Q: The target is a histidine phosphatase family protein, and the site includes the histidine that gives the family its name.

The target sequence is: MKTLIIMRHAKSSWDQTNLADHDRPLKKRGERDAPRMGELLLDEDLTPDLIISSSAKRAVATAEAAADACDYAGNIVVTRNLYHADPDTFIDELQGITDQSSVVVMVVGHNPGLEELLEELTGVWQRLPTAAIAIVNLPVNSWEELNDMTRGSLVNLWTPKSIAG

The starting minibinder is: QSDPRNVGGVLEDFLFNNEALIEGRELLAGSEAAAEAFRREQAEATEAHFAAGLINAELREIALRIVQKRHERNMRKLRRARQQRQQQ

Here is the predicted structure of the unmutated complex.
């Protein structure tokens, strides 16, 4: 059994007219939301063994804030492959995990690819607003076994709004 | 006066926040023709946003790639479903 945590990057800024999409930073709200979602992971005993993030500035900033807040011990694996990736690319990246002590893995990326990935793996459509976290259990013994025919289950979905308080 | 925040936000809400994707899944239950109509609708919406100055060339190319990849997966699912029916 493996656990996949799917996290959409937190709210990003469109304020700078000529900034490349890859380089857009978080908004102030996104900077507040990302660590709150990381605190939730810690409280739920879901600190990842491995975090893989899109290289986009907004994704890295989200991953770093969540990692710090959940006491993540490792380095964050940053890859441009996950920049606006589709489900096939996420599955390819996850298949590349050879360290099977990585039981809980978090990916940080973008819609629509994350919503599509969630539906691909679970058969359940769910909206993923910015900073949302979906927890998926995968019935595989190794990440190399993962493919587009794998049927996992959606265990929890949290959003900044659903944990507001 | 144009506001770049509105440009990116509109595209993000339309293509990345997924209302058109939800509609496309319902259409794909039916046929390859419906899948192609959905692909065309998404591509035309992207081009309309670009022509109106709401997205720049970089965002246009990102959106069109997303539309194309989504279409390729949708077609794969339709062909897989057809093969299963023919094997019954």
């Amino acid at each position: 059994m493996k656990t996949l945590i799917i996290m959409r990057h937190a709210k990003s800024s469109w304020d700078q007219t000529n900034l490349a999409d890859h380089d857009r930073p978080l908004k102030k709200r996104g900077e507040r939301d990302a660590p709150r979602m990381g605190e939730l992971l810690l409280d739920e005993d879901l600190t990842p063994d491995l975090i893989i993030s899109s290289s986009a500035k907004r994704a890295v900033a989200t991953a770093e804030a969540a990692a710090d807040a959940c006491d993540y011990a490792g380095n964050i694996v940053v890859t441009r492959n996950l920049y606006h990736a589709d489900p096939d690319t996420f599955i390819d990246e996850l298949q590349g995990i050879t360290d099977q002590s990585s039981v809980v893995v978090m990916v940080v990326g973008h819609n629509p690819g994350l919503e599509e990935l969630l539906e691909e793996l679970t058969g359940v459509w769910q909206r993923l607003p910015t900073a949302a976290i979906a927890i998926v259990n995968l019935p595989v013994n190794s990440w190399e076994e993962l493919n587009d025919m794998t049927r996992g289950s959606l265990v929890n979905l949290w959003t900044p709004k659903s944990i507001a308080g | 006066q144009s506001d770049p925040r509105n440009v990116g936000g509109v595209l993000e809400d339309f293509l990345f926040n997924n209302e058109a994707l939800i509609e496309g899944r319902e259409l794909l239950a039916g046929s390859e023709a419906a899948a192609e109509a959905f692909r065309r609708e998404q591509a035309e919406a992207t081009e309309a946003h670009f022509a109106a100055g709401l997205i720049n060339a970089e965002l246009r190319e990102i959106a069109l790639r997303i539309v194309q990849k989504r279409h390729e997966r949708n077609m794969r699912k339709l062909r897989r479903a057809r093969q299963q029916r023919q094997q019954q």

How do they meet?

A: Near that histidine, His9, the target's Arg8 pairs with binder Glu12. The binder's fourth helix lays Ile62 and Ile66 against target His84 and Pro112, then runs basic side chains along an acidic patch. All structures and outcomes here are a model's predictions, plausible but unmeasured.

Q: What verdict would you give R25A/I62Y for binding?

A: Strongly unfavourable in the prediction, so the starting design remains the reference. Binder Arg25 has no stable contact to lose, while Ile62 sits against target Asp21 and His84. The mutant cannot be placed reliably. Tyrosine may be too bulky there, though neither mutation is tested alone.

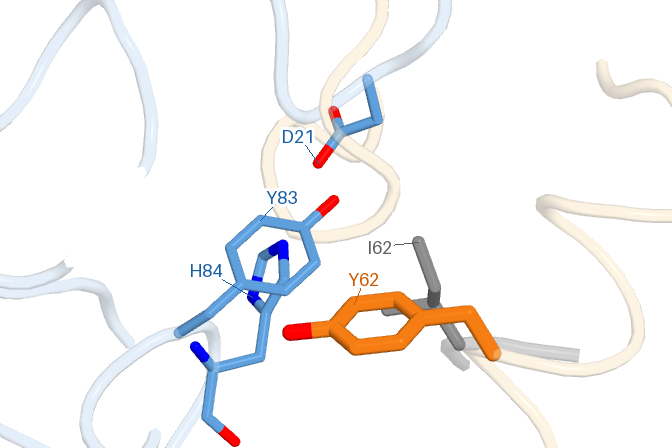
I62Y overlaid on the reference pose, with the old side chain gray, the new one orange, and target Asp21, Tyr83 and His84 blue. Each close-up shows one of several predicted models, with close polar atoms joined by dashes; the description keeps to bonds found in a majority of the models.

Q: Does N17D/I22P weaken binding?

A: Yes, predicted binding falls. Binder Asn17 hydrogen-bonds to target Arg8 and Arg127; aspartate instead forms a salt bridge with Arg8 and touches target Thr130 as the pose shifts. Binder position 22 stays off the interface, but proline could distort its helix.

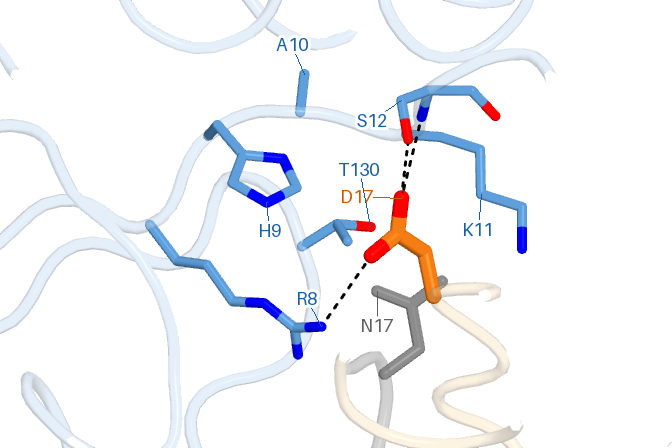
N17D in the mutant's pose, near target Arg8 and Thr130.

Q: How would you characterise the impact of R73A/R76E on the bound state?

A: The modelled complex is greatly destabilised. In the reference, binder Arg73 pairs with target Glu116, and binder Arg76 with target Asp88 and Asp148. The mutant has no dependable pose, plausibly because it removes one positive charge and reverses another opposite an acidic surface.

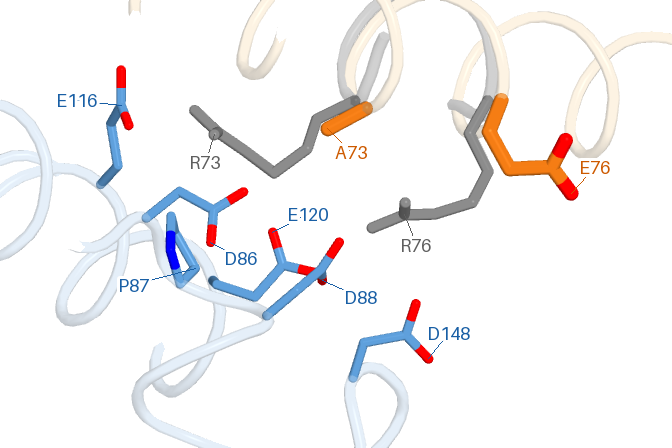
R73A/R76E overlaid on the reference pose, near target Asp88, Glu116 and Asp148.

Q: Any binding benefit from N17D/R76I?

A: None; it is a major predicted liability, with no clear docking. Isoleucine cannot replace binder Arg76's salt bridges, and aspartate changes the loop that meets target Arg8 and Arg127. Either could contribute.

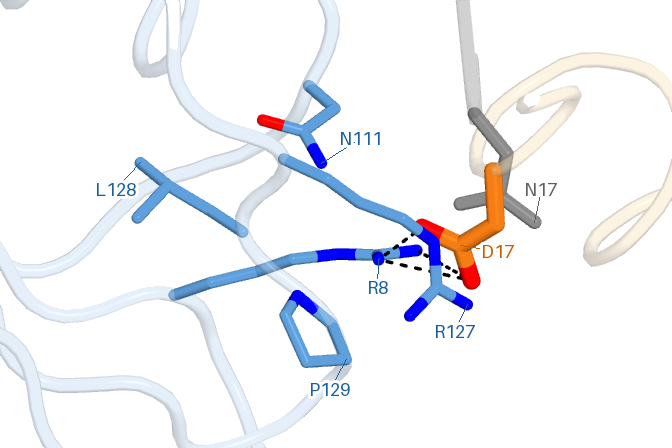
N17D beside target Arg8, Asn111 and Arg127.

Q: What is the verdict on E12R/R25Q/R73K?

A: Very unfavourable; expected binding drops sharply, and the pose is uncertain. Reversing binder Glu12's charge probably turns attraction to target Arg8 into repulsion. Lysine keeps binder Arg73's charge with less reach, and binder Arg25 has no steady partner.

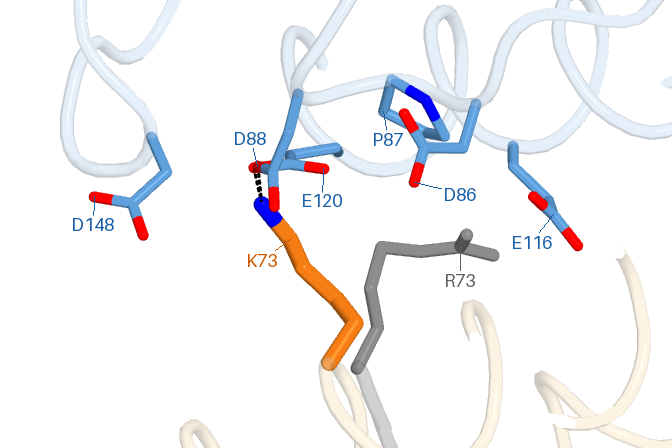
R73K among target Asp86, Pro87 and Glu116.

Q: Does N17H/E26R weaken binding?

A: No, it is predicted to strengthen it, and this mutant becomes the reference. Binder residue 17 gives up its hydrogen bond to target Arg8, and now both lies against and hydrogen-bonds to target Arg127. A histidine ring may suit arginine's flat end. Binder position 26 makes no lasting contact either way, though added positive charge could complement the target's acidic patch.

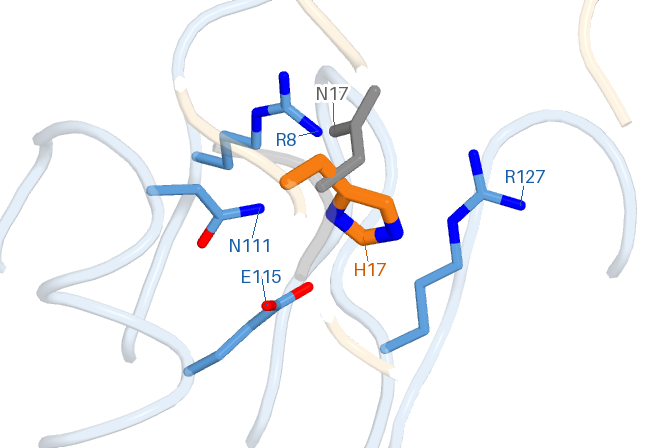
N17H with target Arg8, Glu115 and Arg127.

Q: How does E12R/R26S/K69Y affect the bound state?

A: It is heavily destabilised in the model. Binder residue 12 loses its salt bridge to target Arg8, and the pose moves. Binder Tyr69 keeps contact with target Asp86 and adds a hydrogen bond to the neighbouring Ala85 backbone, while binder Ser26 grazes target Glu116. These apparently cannot offset the charge reversal.

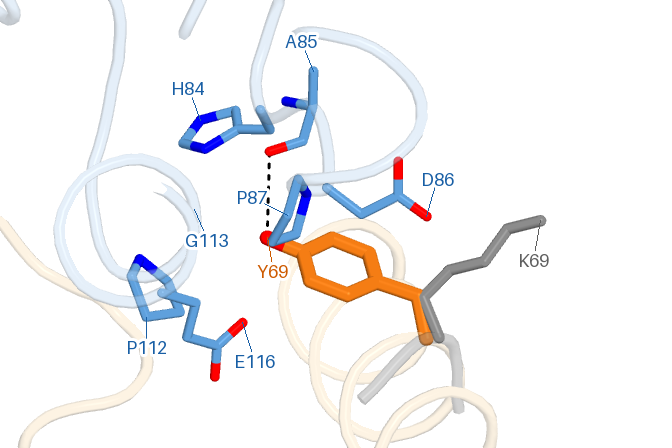
K69Y near target Ala85 and Asp86.

Q: Any benefit from F14Y/L59E/K69R?

A: Yes, a predicted benefit, and all three join the reference. Where binder Lys69 only rests on target Asp86, arginine adds a salt bridge to it and a hydrogen bond to target Thr89. The pose adjusts, and binder Glu12 gains target His9 and Arg58. These gains may outweigh binder residue 59 trading its packing on target Trp14 and Asp21 for a like charge near Asp21. Binder position 14 stays out of steady contact.

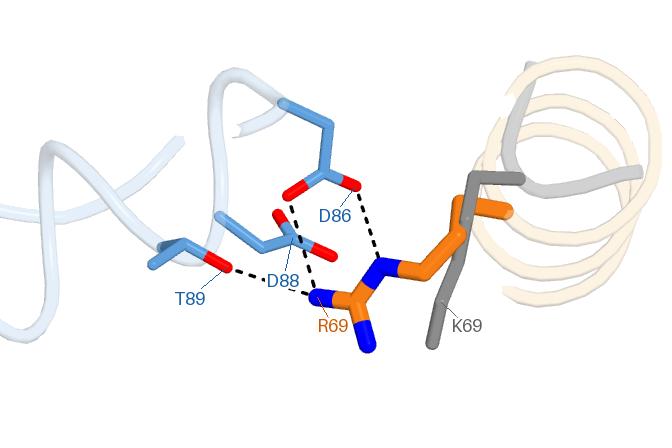
K69R with target Asp86, Asp88 and Thr89.

Q: What verdict would you give G8N/R69E?

A: Unfavourable; computed binding goes down. Binder Asn8 meets target Trp14 more fully than glycine does, but binder Glu69 replaces the salt bridge to target Asp86 with likely repulsion.

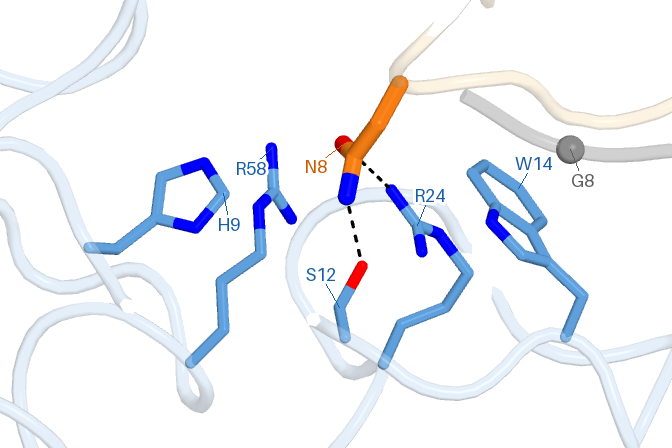
G8N in the mutant's pose, near target Trp14 and Arg58.

Q: Does V7P/L21F weaken binding?

A: Yes, severely, by the prediction. Binder Val7 only brushes target Trp14, and proline loses that touch. Binder position 21 has no steady contact in either the current reference or the mutant, though neighbouring Ala20 leaves target Trp125. The contacts do not explain so large a drop.

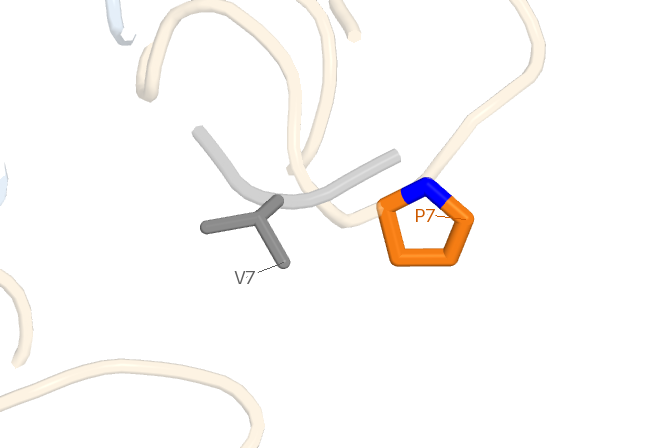
V7P in the mutant's pose, with no target residue close enough to draw.

Q: What does G8K/R80H do to the bound state?

A: It is predicted to be much less stable. Binder Arg80 pairs with target Asp148 and leans on Met149 beside it; histidine does neither. Binder Lys8 finds no partner, and in the shifted pose Glu12 loses target His9 and Arg58. Both ends of the interface seem to suffer.

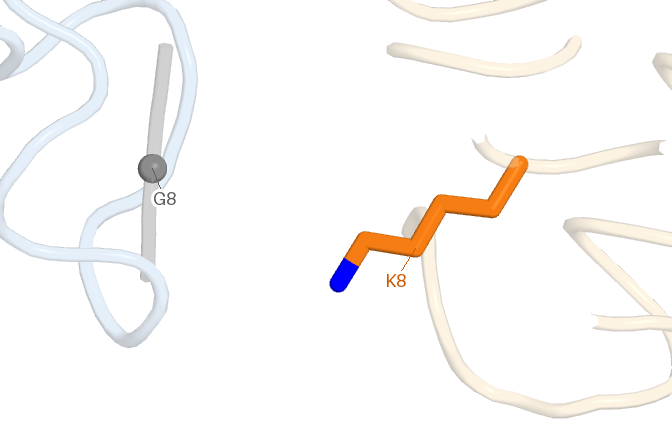
G8K in the mutant's pose, with no target residue in drawing range.

Q: Any binding benefit from D13S/F16M?

A: None; the modelled cost is large. In the reference, binder Asp13 bridges target Arg8 and Arg127, whereas serine holds neither. Binder residue 16 moves from target Pro112 to Arg8, Asn111, Glu115 and Arg127, while binder Glu12 loses part of its network. The new packing seems a poor substitute for paired charges.

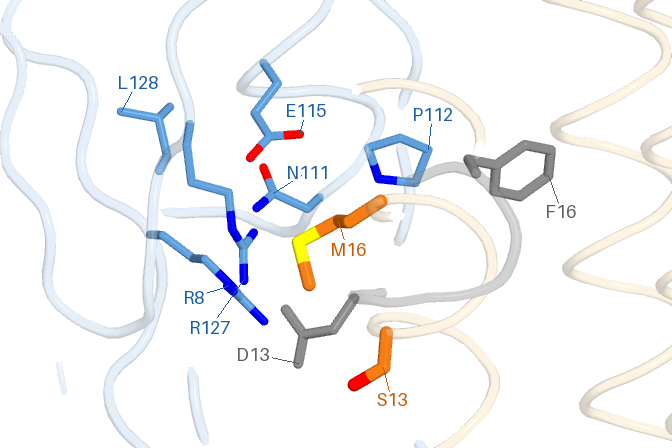
D13S/F16M near target Arg8, Pro112 and Arg127.

Q: Your verdict on L28A/R39H?

A: Favourable; predicted binding goes up, making this the reference. Neither position, in the binder's second and third helices, steadily touches the target before or after. Elsewhere, binder His17 gains a hydrogen bond to target Glu115, and binder Arg25 a salt bridge to target Glu119. The helices may settle differently, but any such effect is indirect.

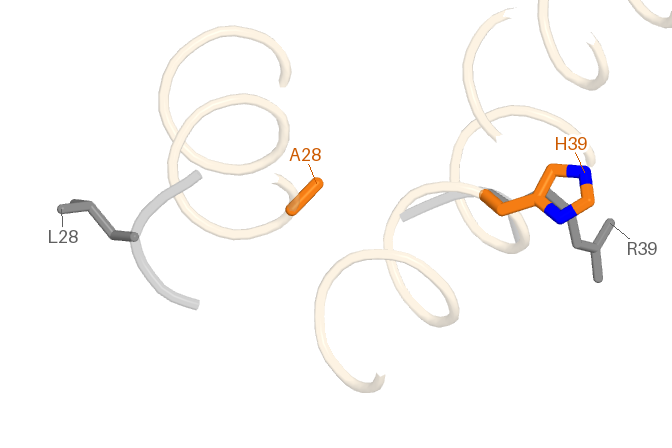
L28A/R39H in the mutant's pose, with no target residue near enough to show.

Q: Does E12T/I66W weaken binding?

A: Yes, expected binding falls steeply. Binder Glu12 pairs with target Arg8 and Arg58 and hydrogen-bonds to target His9, His110 and the Asn111 backbone. Short, neutral threonine loses all of this. Binder Trp66 spreads beyond isoleucine's contact with target Pro112, but the pose shifts, and the extra surface apparently does not compensate.

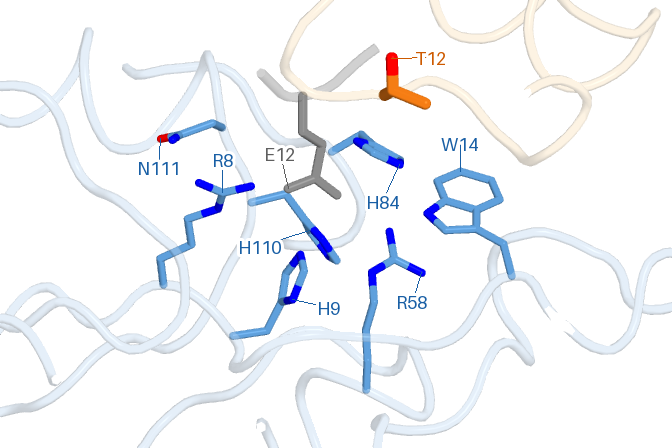
E12T among target Arg8, His9, Arg58 and His110.

Q: How would you characterise the bound state with V7I/E58Y?

A: Destabilised, in the model. Binder Glu58 touches target Ala20 and hydrogen-bonds to the Asp21 backbone. Tyrosine bonds instead to the target's Arg80 and Tyr83, while binder Arg69 loses target Thr89. Binder position 7 remains marginal. The contacts give no clear reason for the decline.

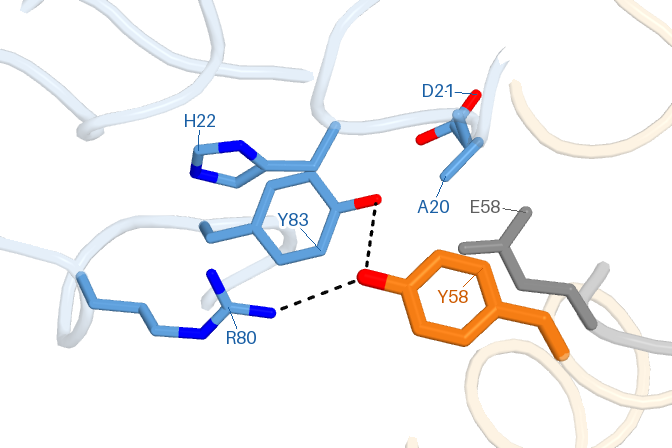
E58Y with target Asp21, Arg80 and Tyr83.

Q: Any benefit from E12S/D13Y/R25K?

A: None; it is a serious predicted liability. Binder Lys25 preserves the salt bridge to target Glu119, but binder Ser12 and Tyr13 lose every steady contact of the two acids. Leaving the target's basic pocket without a countercharge is the likely cause.

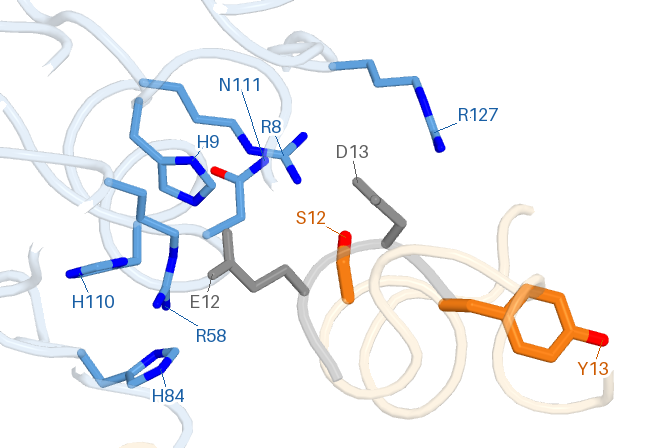
E12S/D13Y near target Arg8, Arg58 and Arg127.

Q: Which design comes out best?

A: The one carrying F14Y/N17H/E26R/L28A/R39H/L59E/K69R, predicted to bind far better than the start.

Its sequence is: QSDPRNVGGVLEDYLFHNEALIEGRRLAAGSEAAAEAFHREQAEATEAHFAAGLINAEEREIALRIVQRRHERNMRKLRRARQQRQQQ

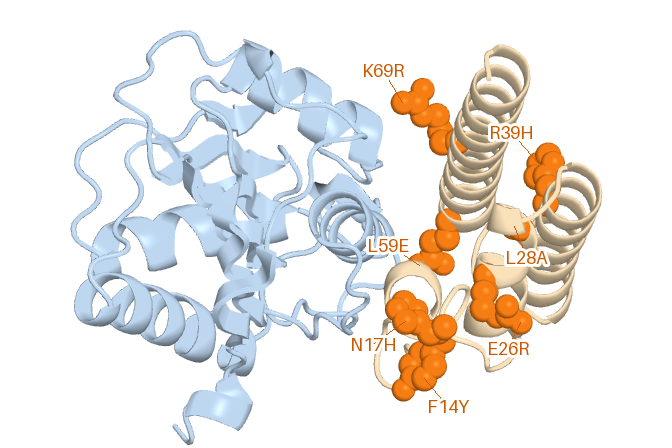
The final complex, with the target pale blue, the binder pale orange, and side chains that differ from the start as orange spheres.

Q: What does this target want from a binder?

A: The predictions favour matching two oppositely charged regions. The target's basic pocket takes acids at binder positions 12 and 13, with Glu12 reaching target Arg8, His9, Arg58 and His110. Its acidic patch takes long, positive side chains: binder Arg69, Arg70, Arg73, Arg76, Lys77 and Arg80. Between them, hydrophobic binder Phe16, Ile62 and Ile66 cover target Pro112 and His84, with binder His17, Arg25 and Glu58 adding polar contacts.

The predictions disfavour removing or reversing those charges, placing large aromatics at binder positions 58, 62 or 66, and introducing proline at 7 or 22. Every mutant combines mutations, so each single-position preference remains an inference.